Researcher: The target is a flavodoxin-like domain-containing protein from Pseudoramibacter alactolyticus: MSVIALYISSVTGNTRQVADAIRKDLFPAYEVIVCDSRSPAAYPKADLCLLCFWCRRATLDPNSQKVLHLYRRQPFLAIGTMGGHPNSAYGERVRENVRQAVDANNRCQGIFLCRGKIPEARTEYRRALPKDHRLYLDDAGYARHLSSRSHPDAADLTHAVAFVRNALRRLDL

The starting minibinder is: MSALEEVFDYLQDNPDVSPEELQEFLRRLLRRAEDEGNDEDARLLRDMLEKEDYAGIRAAAASPNDDGD

Modelled complex:
């Protein structure tokens, strides 16, 4: 039975929702060891690591980055949530940065991105900034925030599960 | 990188930080902004310290900055 280490880093629950859908699908066919990326004191041997991260400034959150330093030559799947659109120029930048971060010491086997909810409090705070502030939320940004509210949605979760299943098949695990 | 992004990063990285610790961090950032002549950041940080709405700032920080803009 293949052993999968599932690392979860989540602030508002977006990433946890995706990770939970994957975990439910993998059980009981795989031994899944759930690891909190904030407290990586014990890092198991595994045939594959699933690194569930959230994006910060076009790359992995800091706790997910630390997990990558616990392993060498380890196969990883990177599974991320972001507030913006994964199939955009920005999303491609995220994929390139994440691939480089994983490949620095390990073996990237694939990268999946989906949207997650941007909380109303963030939208309200940015909208209230002076209009000349770099982080002021203009009308286009506001629309992008509103469209995030339903994410991760059922389709996102289905796609994340399919991504992991396809990768496991390719890796003969 | 703006002081607002640094405050959001700090809160994301330190979810258990007390209001008193956050206040001290804001004062350190304000001192730096003043020393550098960064009036925009200094005004924002002074407003944060005056309002003391740390629950509101923490709620805003909970979202990743990576929303595609």
């Amino acid at each position: 039975m293949s052993v999968i280490a599932l690392y979860i880093s989540s602030v508002t629950g977006n990433t946890r929702q995706v990770a939970d859908a994957i975990r439910k699908d993998l059980f009981p066919a795989y031994e899944v060891i759930v690891c909190d990326s904030r407290s990586p004191a014990a890092y198991p041997k595994a045939d594959l690591c699933l690194l569930c991260f959230w994006c910060r400034r076009a790359t992995l959150d800091p706790n997910s980055q630390k997990v990558l330093h616990l392993y060498r030559r380890q196969p990883f799947l990177a599974i991320g949530t972001m507030g913006g659109h994964p199939n955009s120029a920005y999303g491609e930048r995220v994929r390139e940065n994440v691939r480089q971060a994983v490949d620095a010491n390990n073996r990237c086997q694939g990268i999946f991105l989906c949207r997650g909810k941007i909380p109303e409090a963030r939208t309200e705070y940015r909208r209230a900034l002076p209009k000349d502030h770099r982080l002021y939320l203009d009308d286009a940004g506001y629309a992008r925030h509103l469209s995030s509210r339903s994410h991760p949605d059922a389709a996102d979760l289905t796609h994340a599960v399919a991504f992991v299943r396809n990768a496991l098949r390719r890796l003969d695990l | 990188m703006s002081a607002l992004e640094e405050v959001f990063d700090y809160l994301q990285d330190n979810p258990d930080v007390s209001p008193e610790e956050l206040q001290e961090f804001l004062r350190r950032l304000l001192r730096r902004a003043e020393d550098e002549g960064n009036d925009e950041d200094a005004r924002l940080l002074r407003d944060m310290l005056e309002k003391e709405d740390y629950a509101g700032i923490r709620a805003a920080a909970a979202s990743p900055n990576d929303d595609g803009d």

Where do they meet?

Modeller: The binder's first helix lies against target W54, R56, R57 and L135, its fourth helix meets R122 and Y125, and its acidic tail runs past G83 to R126 and R144. All structures and binding changes here are computed predictions, not observations. Each variant is compared with the baseline, the best design so far.

Researcher: Binder A61, in the fourth helix, only grazes target R122. What happens to binding with A61R?

Modeller: It probably deteriorates sharply, and no reliable pose emerges. A long, positive side chain may be both crowded and repelled beside R122.

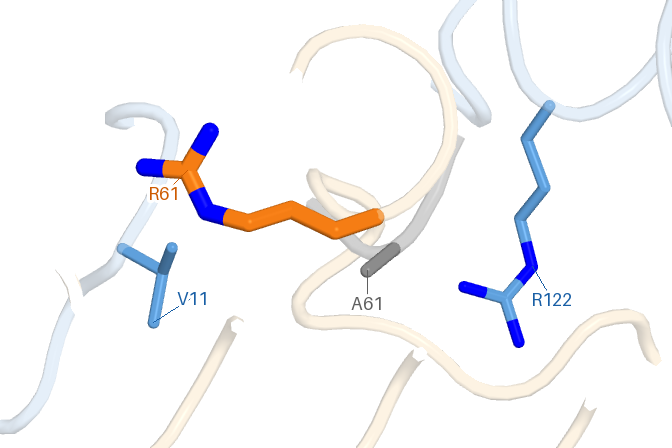
A61R near target V11 and R122, with the old side chain gray, the new one orange and target residues blue. Here and below, any dashes link polar atoms that lie close in one sampled model; the text follows the consensus of the predictions, so the two can differ.

Researcher: In the binder's tail, D66 packs against target C55, R56 and Y90 and hydrogen-bonds to A58, G83 and Y90. Would D66A help or hurt?

Modeller: Hurt, by the prediction. Alanine keeps no steady contact, though binder N65 picks up target T81. The carboxylate probably anchors the tail in a way a methyl cannot.

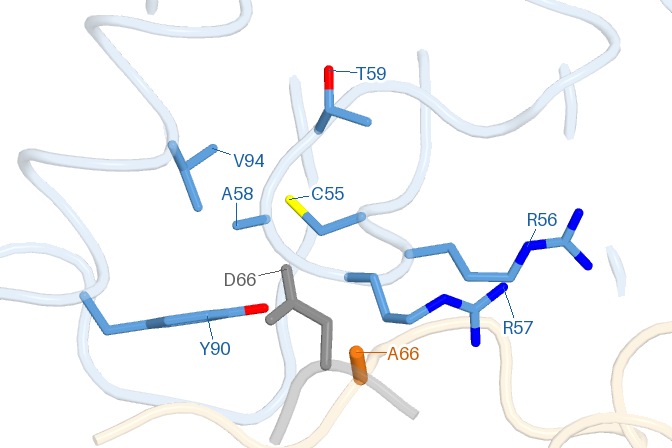
D66A with target C55, R56, A58 and Y90.

Researcher: Binder A60 rests on target Y125, and its backbone hydrogen-bonds to R122. Suppose we introduce A60E?

Modeller: Predicted binding decreases greatly, with no trustworthy pose. Even with arginines nearby, glutamate is probably too large for this spot.

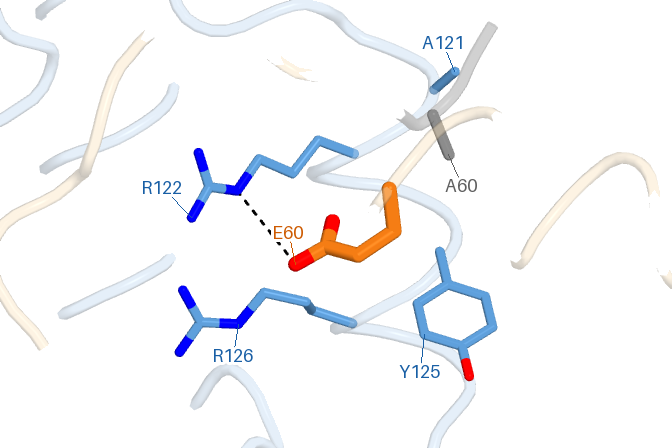
A60E with target A121, R122, Y125 and R126.

Researcher: F8, in the binder's first helix, leans on target R122. With F8L, does the binder hold on any differently?

Modeller: Not really; the prediction is about the same, so F8 stays. Leucine makes no steady contact, but binder N65 and D67 now engage R122, which may compensate.

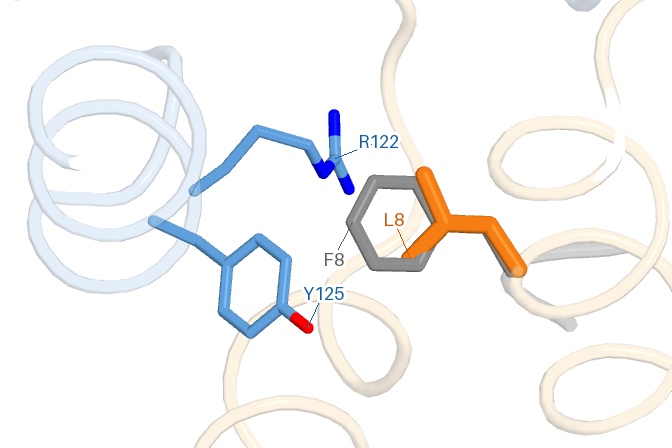
F8L with target R122 and Y125.

Researcher: Binder E40, in the third helix, sits near the like charge of target D132. In which direction does E40F push binding?

Modeller: Downward, in the model. Phenylalanine removes the repulsion and packs against D132, but a greasy ring is probably a poor partner for a carboxylate.

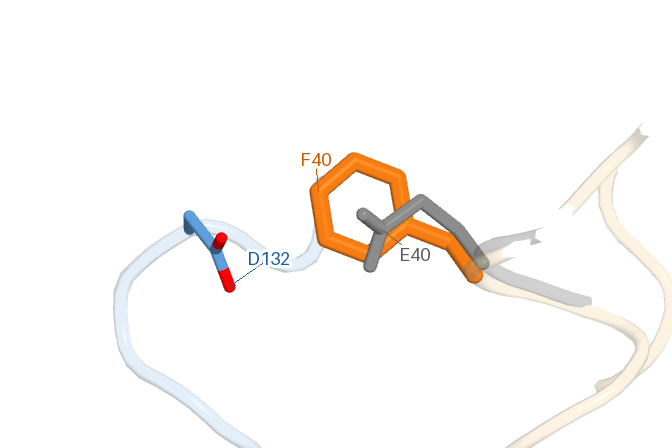
E40F with target D132.

Researcher: Binder L4, in the first helix, touches target Y125, L129 and L135. True or false: with L4V, it binds less well than the baseline.

Modeller: False; it is predicted to bind better, and L4V joins the baseline. Valine touches only L135, while binder L44 reaches target L129 and binder P64 reaches target V11 and T12. A smaller hydrophobic group may let the surrounding surfaces settle together.

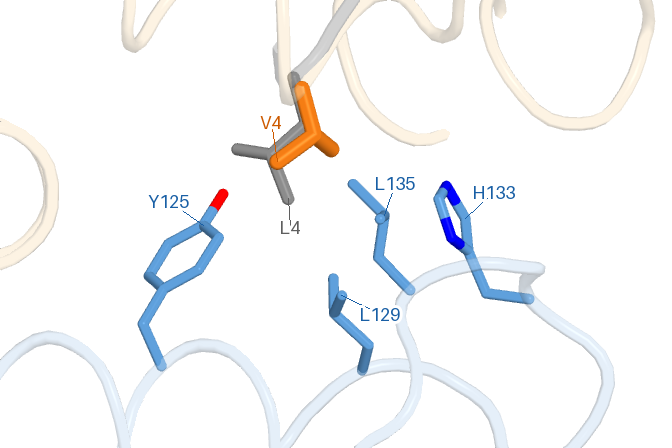
L4V with target Y125, L129, H133 and L135.

Researcher: Binder E40 still faces target D132 and now packs on H133. What happens with E40Q?

Modeller: Binding probably improves, and the mutation is carried forward. Glutamine keeps the H133 contact and hydrogen-bonds to D132. It drops the charge, as phenylalanine does, but also offers a donor, which likely makes the difference.

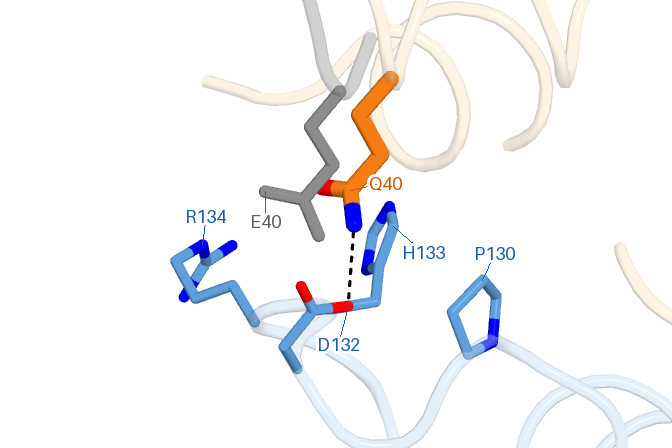
E40Q with target D132 and H133.

Researcher: Binder D13, in the first helix, forms a salt bridge with target R56. Would D13L help or hurt?

Modeller: The model says hurt. Leucine finds target P62, but the salt bridge goes, as does the packing of binder D9 on R56. A small hydrophobic contact apparently cannot replace the charge pair.

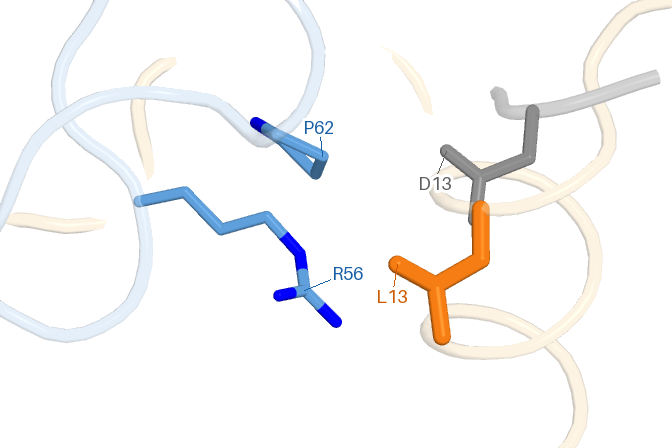
D13L with target R56 and P62.

Researcher: Back to binder A61 and its light touch on target R122. What does A61P do?

Modeller: Binding is expected to decrease steeply, and no dependable pose is found. Proline lacks an amide hydrogen and may distort the helix. Together with the arginine result, that suggests a need for something small and helix-friendly.

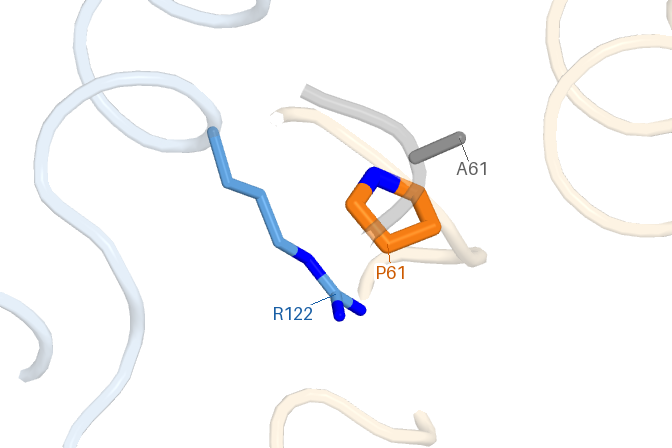
A61P with target R122.

Researcher: Binder F8 packs on target R122 and Y125, D9 pairs with R56 and R57, and Q12 touches W54 and hydrogen-bonds to R56. If we swap in F8V, D9E and Q12M together, does the hold change?

Modeller: Yes, the predicted hold is far weaker, with no convincing pose. Valine shrinks the side chain, glutamate moves the charge outward, and methionine gives up a polar amide. Any of these could matter, and this variant cannot separate them.

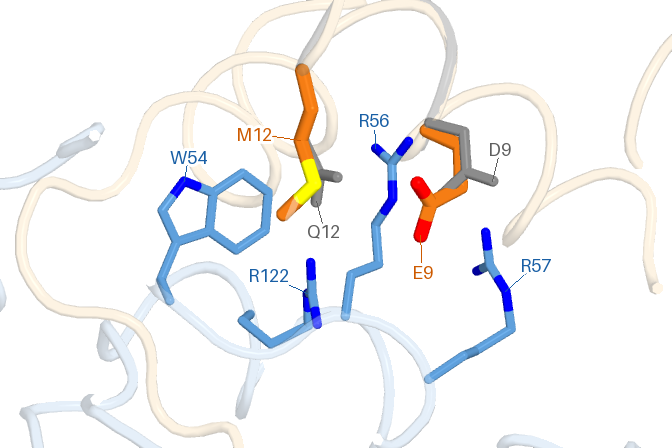
D9E and Q12M, laid onto the earlier design's pose, with target W54, R56, R57 and R122.

Researcher: Binder M48, in the third helix, brushes target Y125. In the tail, S63 packs on P119 and R122, while N65 hydrogen-bonds to T81 and touches M82. Which way do M48I, S63N and N65G push binding?

Modeller: Strongly upward in the prediction, and all three enter the baseline. I48 still only brushes Y125, N63 packs on W54 and R122, and G65 bonds backbone to backbone with target G83. Binder P64 gains target N14 and T81, and binder F8 gains L135, though D66 loses its bonds to target A58 and Y90. Glycine's flexibility may help the tail lie along the target, but no single mutation can take the credit.

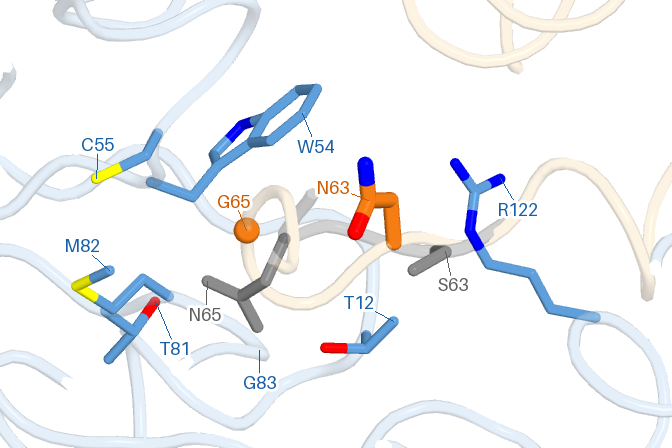
N65G and S63N with target W54, T81, M82, G83 and R122.

Researcher: Binder D66 now makes backbone bonds with target C55, G83 and G84, packs on R56 and hydrogen-bonds to the R57 backbone. True or false: D66G binds less well than the baseline.

Modeller: True, and by a wide predicted margin. Of those contacts, glycine keeps only the G84 bond, and binder N63 leaves target W54. As with alanine, losing the carboxylate seems to unseat the tail, and a second consecutive glycine may loosen it further.

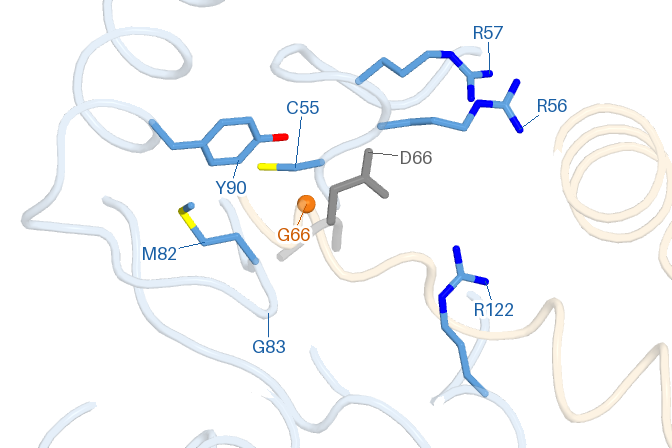
D66G with target C55, R56, R57 and G83.

Researcher: Binder V4 packs on target L135. What happens with V4Q?

Modeller: Binding probably deteriorates a great deal. Glutamine keeps L135 and hydrogen-bonds to target Y125, yet binder F8 loses L135 and binder A60 loses its bond to R122. A longer, polar side chain may disturb this hydrophobic patch, which fits the advantage of compact valine over leucine.

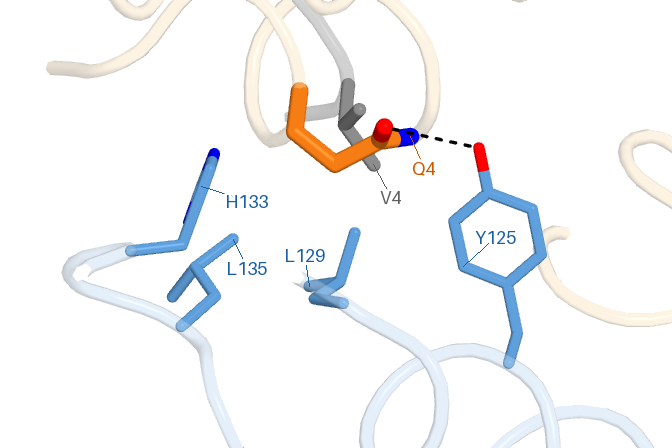
V4Q with target Y125, L129, H133 and L135.

Researcher: Binder Q40 bonds to target D132, P64 packs on N14 and G116 through I118, and G65 pairs with G83. Would Q40E, P64A and G65N together help or hurt?

Modeller: Hurt badly, according to the model. E40 restores the repulsion, and A64 only skims target W54 and C55. N65 reaches T81, M82, G116 and K117 but lacks the G83 bond. The earlier comparison at position 40 suggests that glutamate contributes, while the share of each tail mutation is unknown.

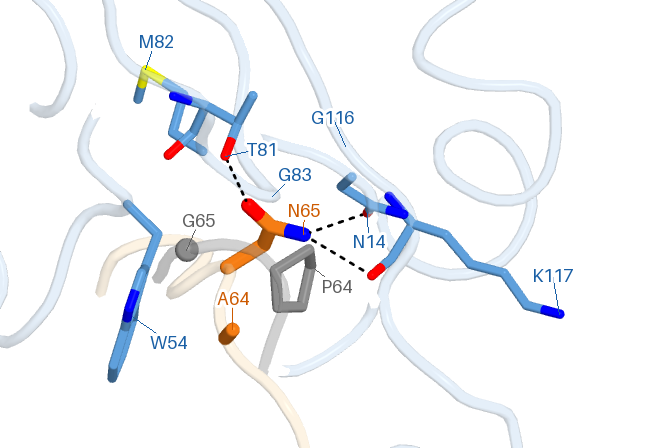
P64A and G65N with target N14, W54, T81, G83, G116 and K117.

Researcher: Binder A60 still lies on target Y125, its backbone bonded to R122. Suppose we introduce A60V?

Modeller: Computed binding decreases sharply. Valine packs on A121, R122 and Y125, but the backbone bonds from binder positions 60 and 61 to R122 disappear. As with glutamate, extra bulk probably keeps the helix from approaching closely.

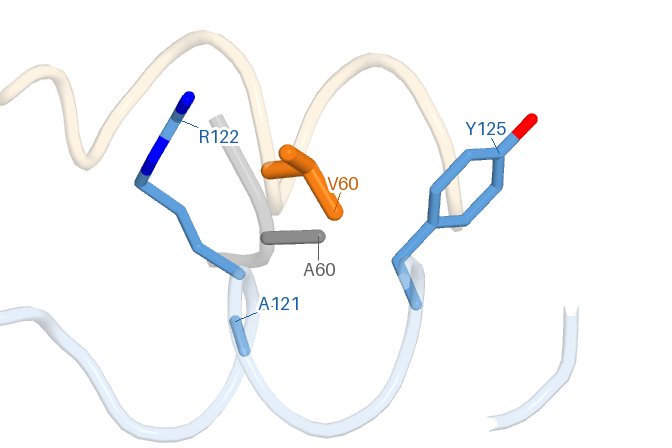
A60V with target A121, R122 and Y125.

Researcher: Which design is best overall?

Modeller: The one carrying L4V, E40Q, M48I, S63N and N65G. It has a confidently modelled interface and is predicted to bind far better than the start: MSAVEEVFDYLQDNPDVSPEELQEFLRRLLRRAEDEGNDQDARLLRDILEKEDYAGIRAAAANPGDDGD

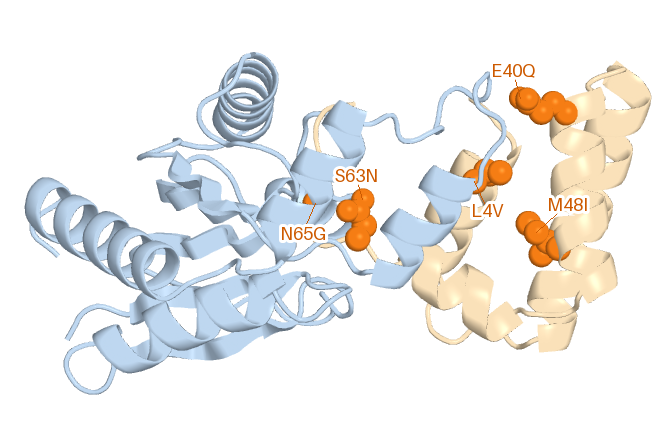
The final complex, with the target pale blue, the binder pale orange and side chains that differ from the start as orange spheres.

Researcher: So what does this target want from a binder?

Modeller: The predictions favor acidic side chains facing its arginines: binder D9 and D13 at R56, and D67 and D69 around R126 and R144, although only D13 among these is changed alone. Opposite target D132, they prefer a neutral hydrogen-bond donor at binder position 40 to an acid or an aromatic ring.

They also favor a close fit. That means compact, hydrophobic valine at binder position 4 against target L135, and alanines at 60 and 61, where the backbone meets R122. Position 8 tolerates leucine in place of phenylalanine, at least in the starting design. In the tail, D66 appears to be the anchor, with N63, P64 and G65 supported as a group.

The changes to avoid are bulk at 60 or 61, proline at 61, a long polar residue at 4, and losing the aspartate at 13 or 66. A new contact is expected to help little if it displaces the backbone hydrogen bonds and packing around it.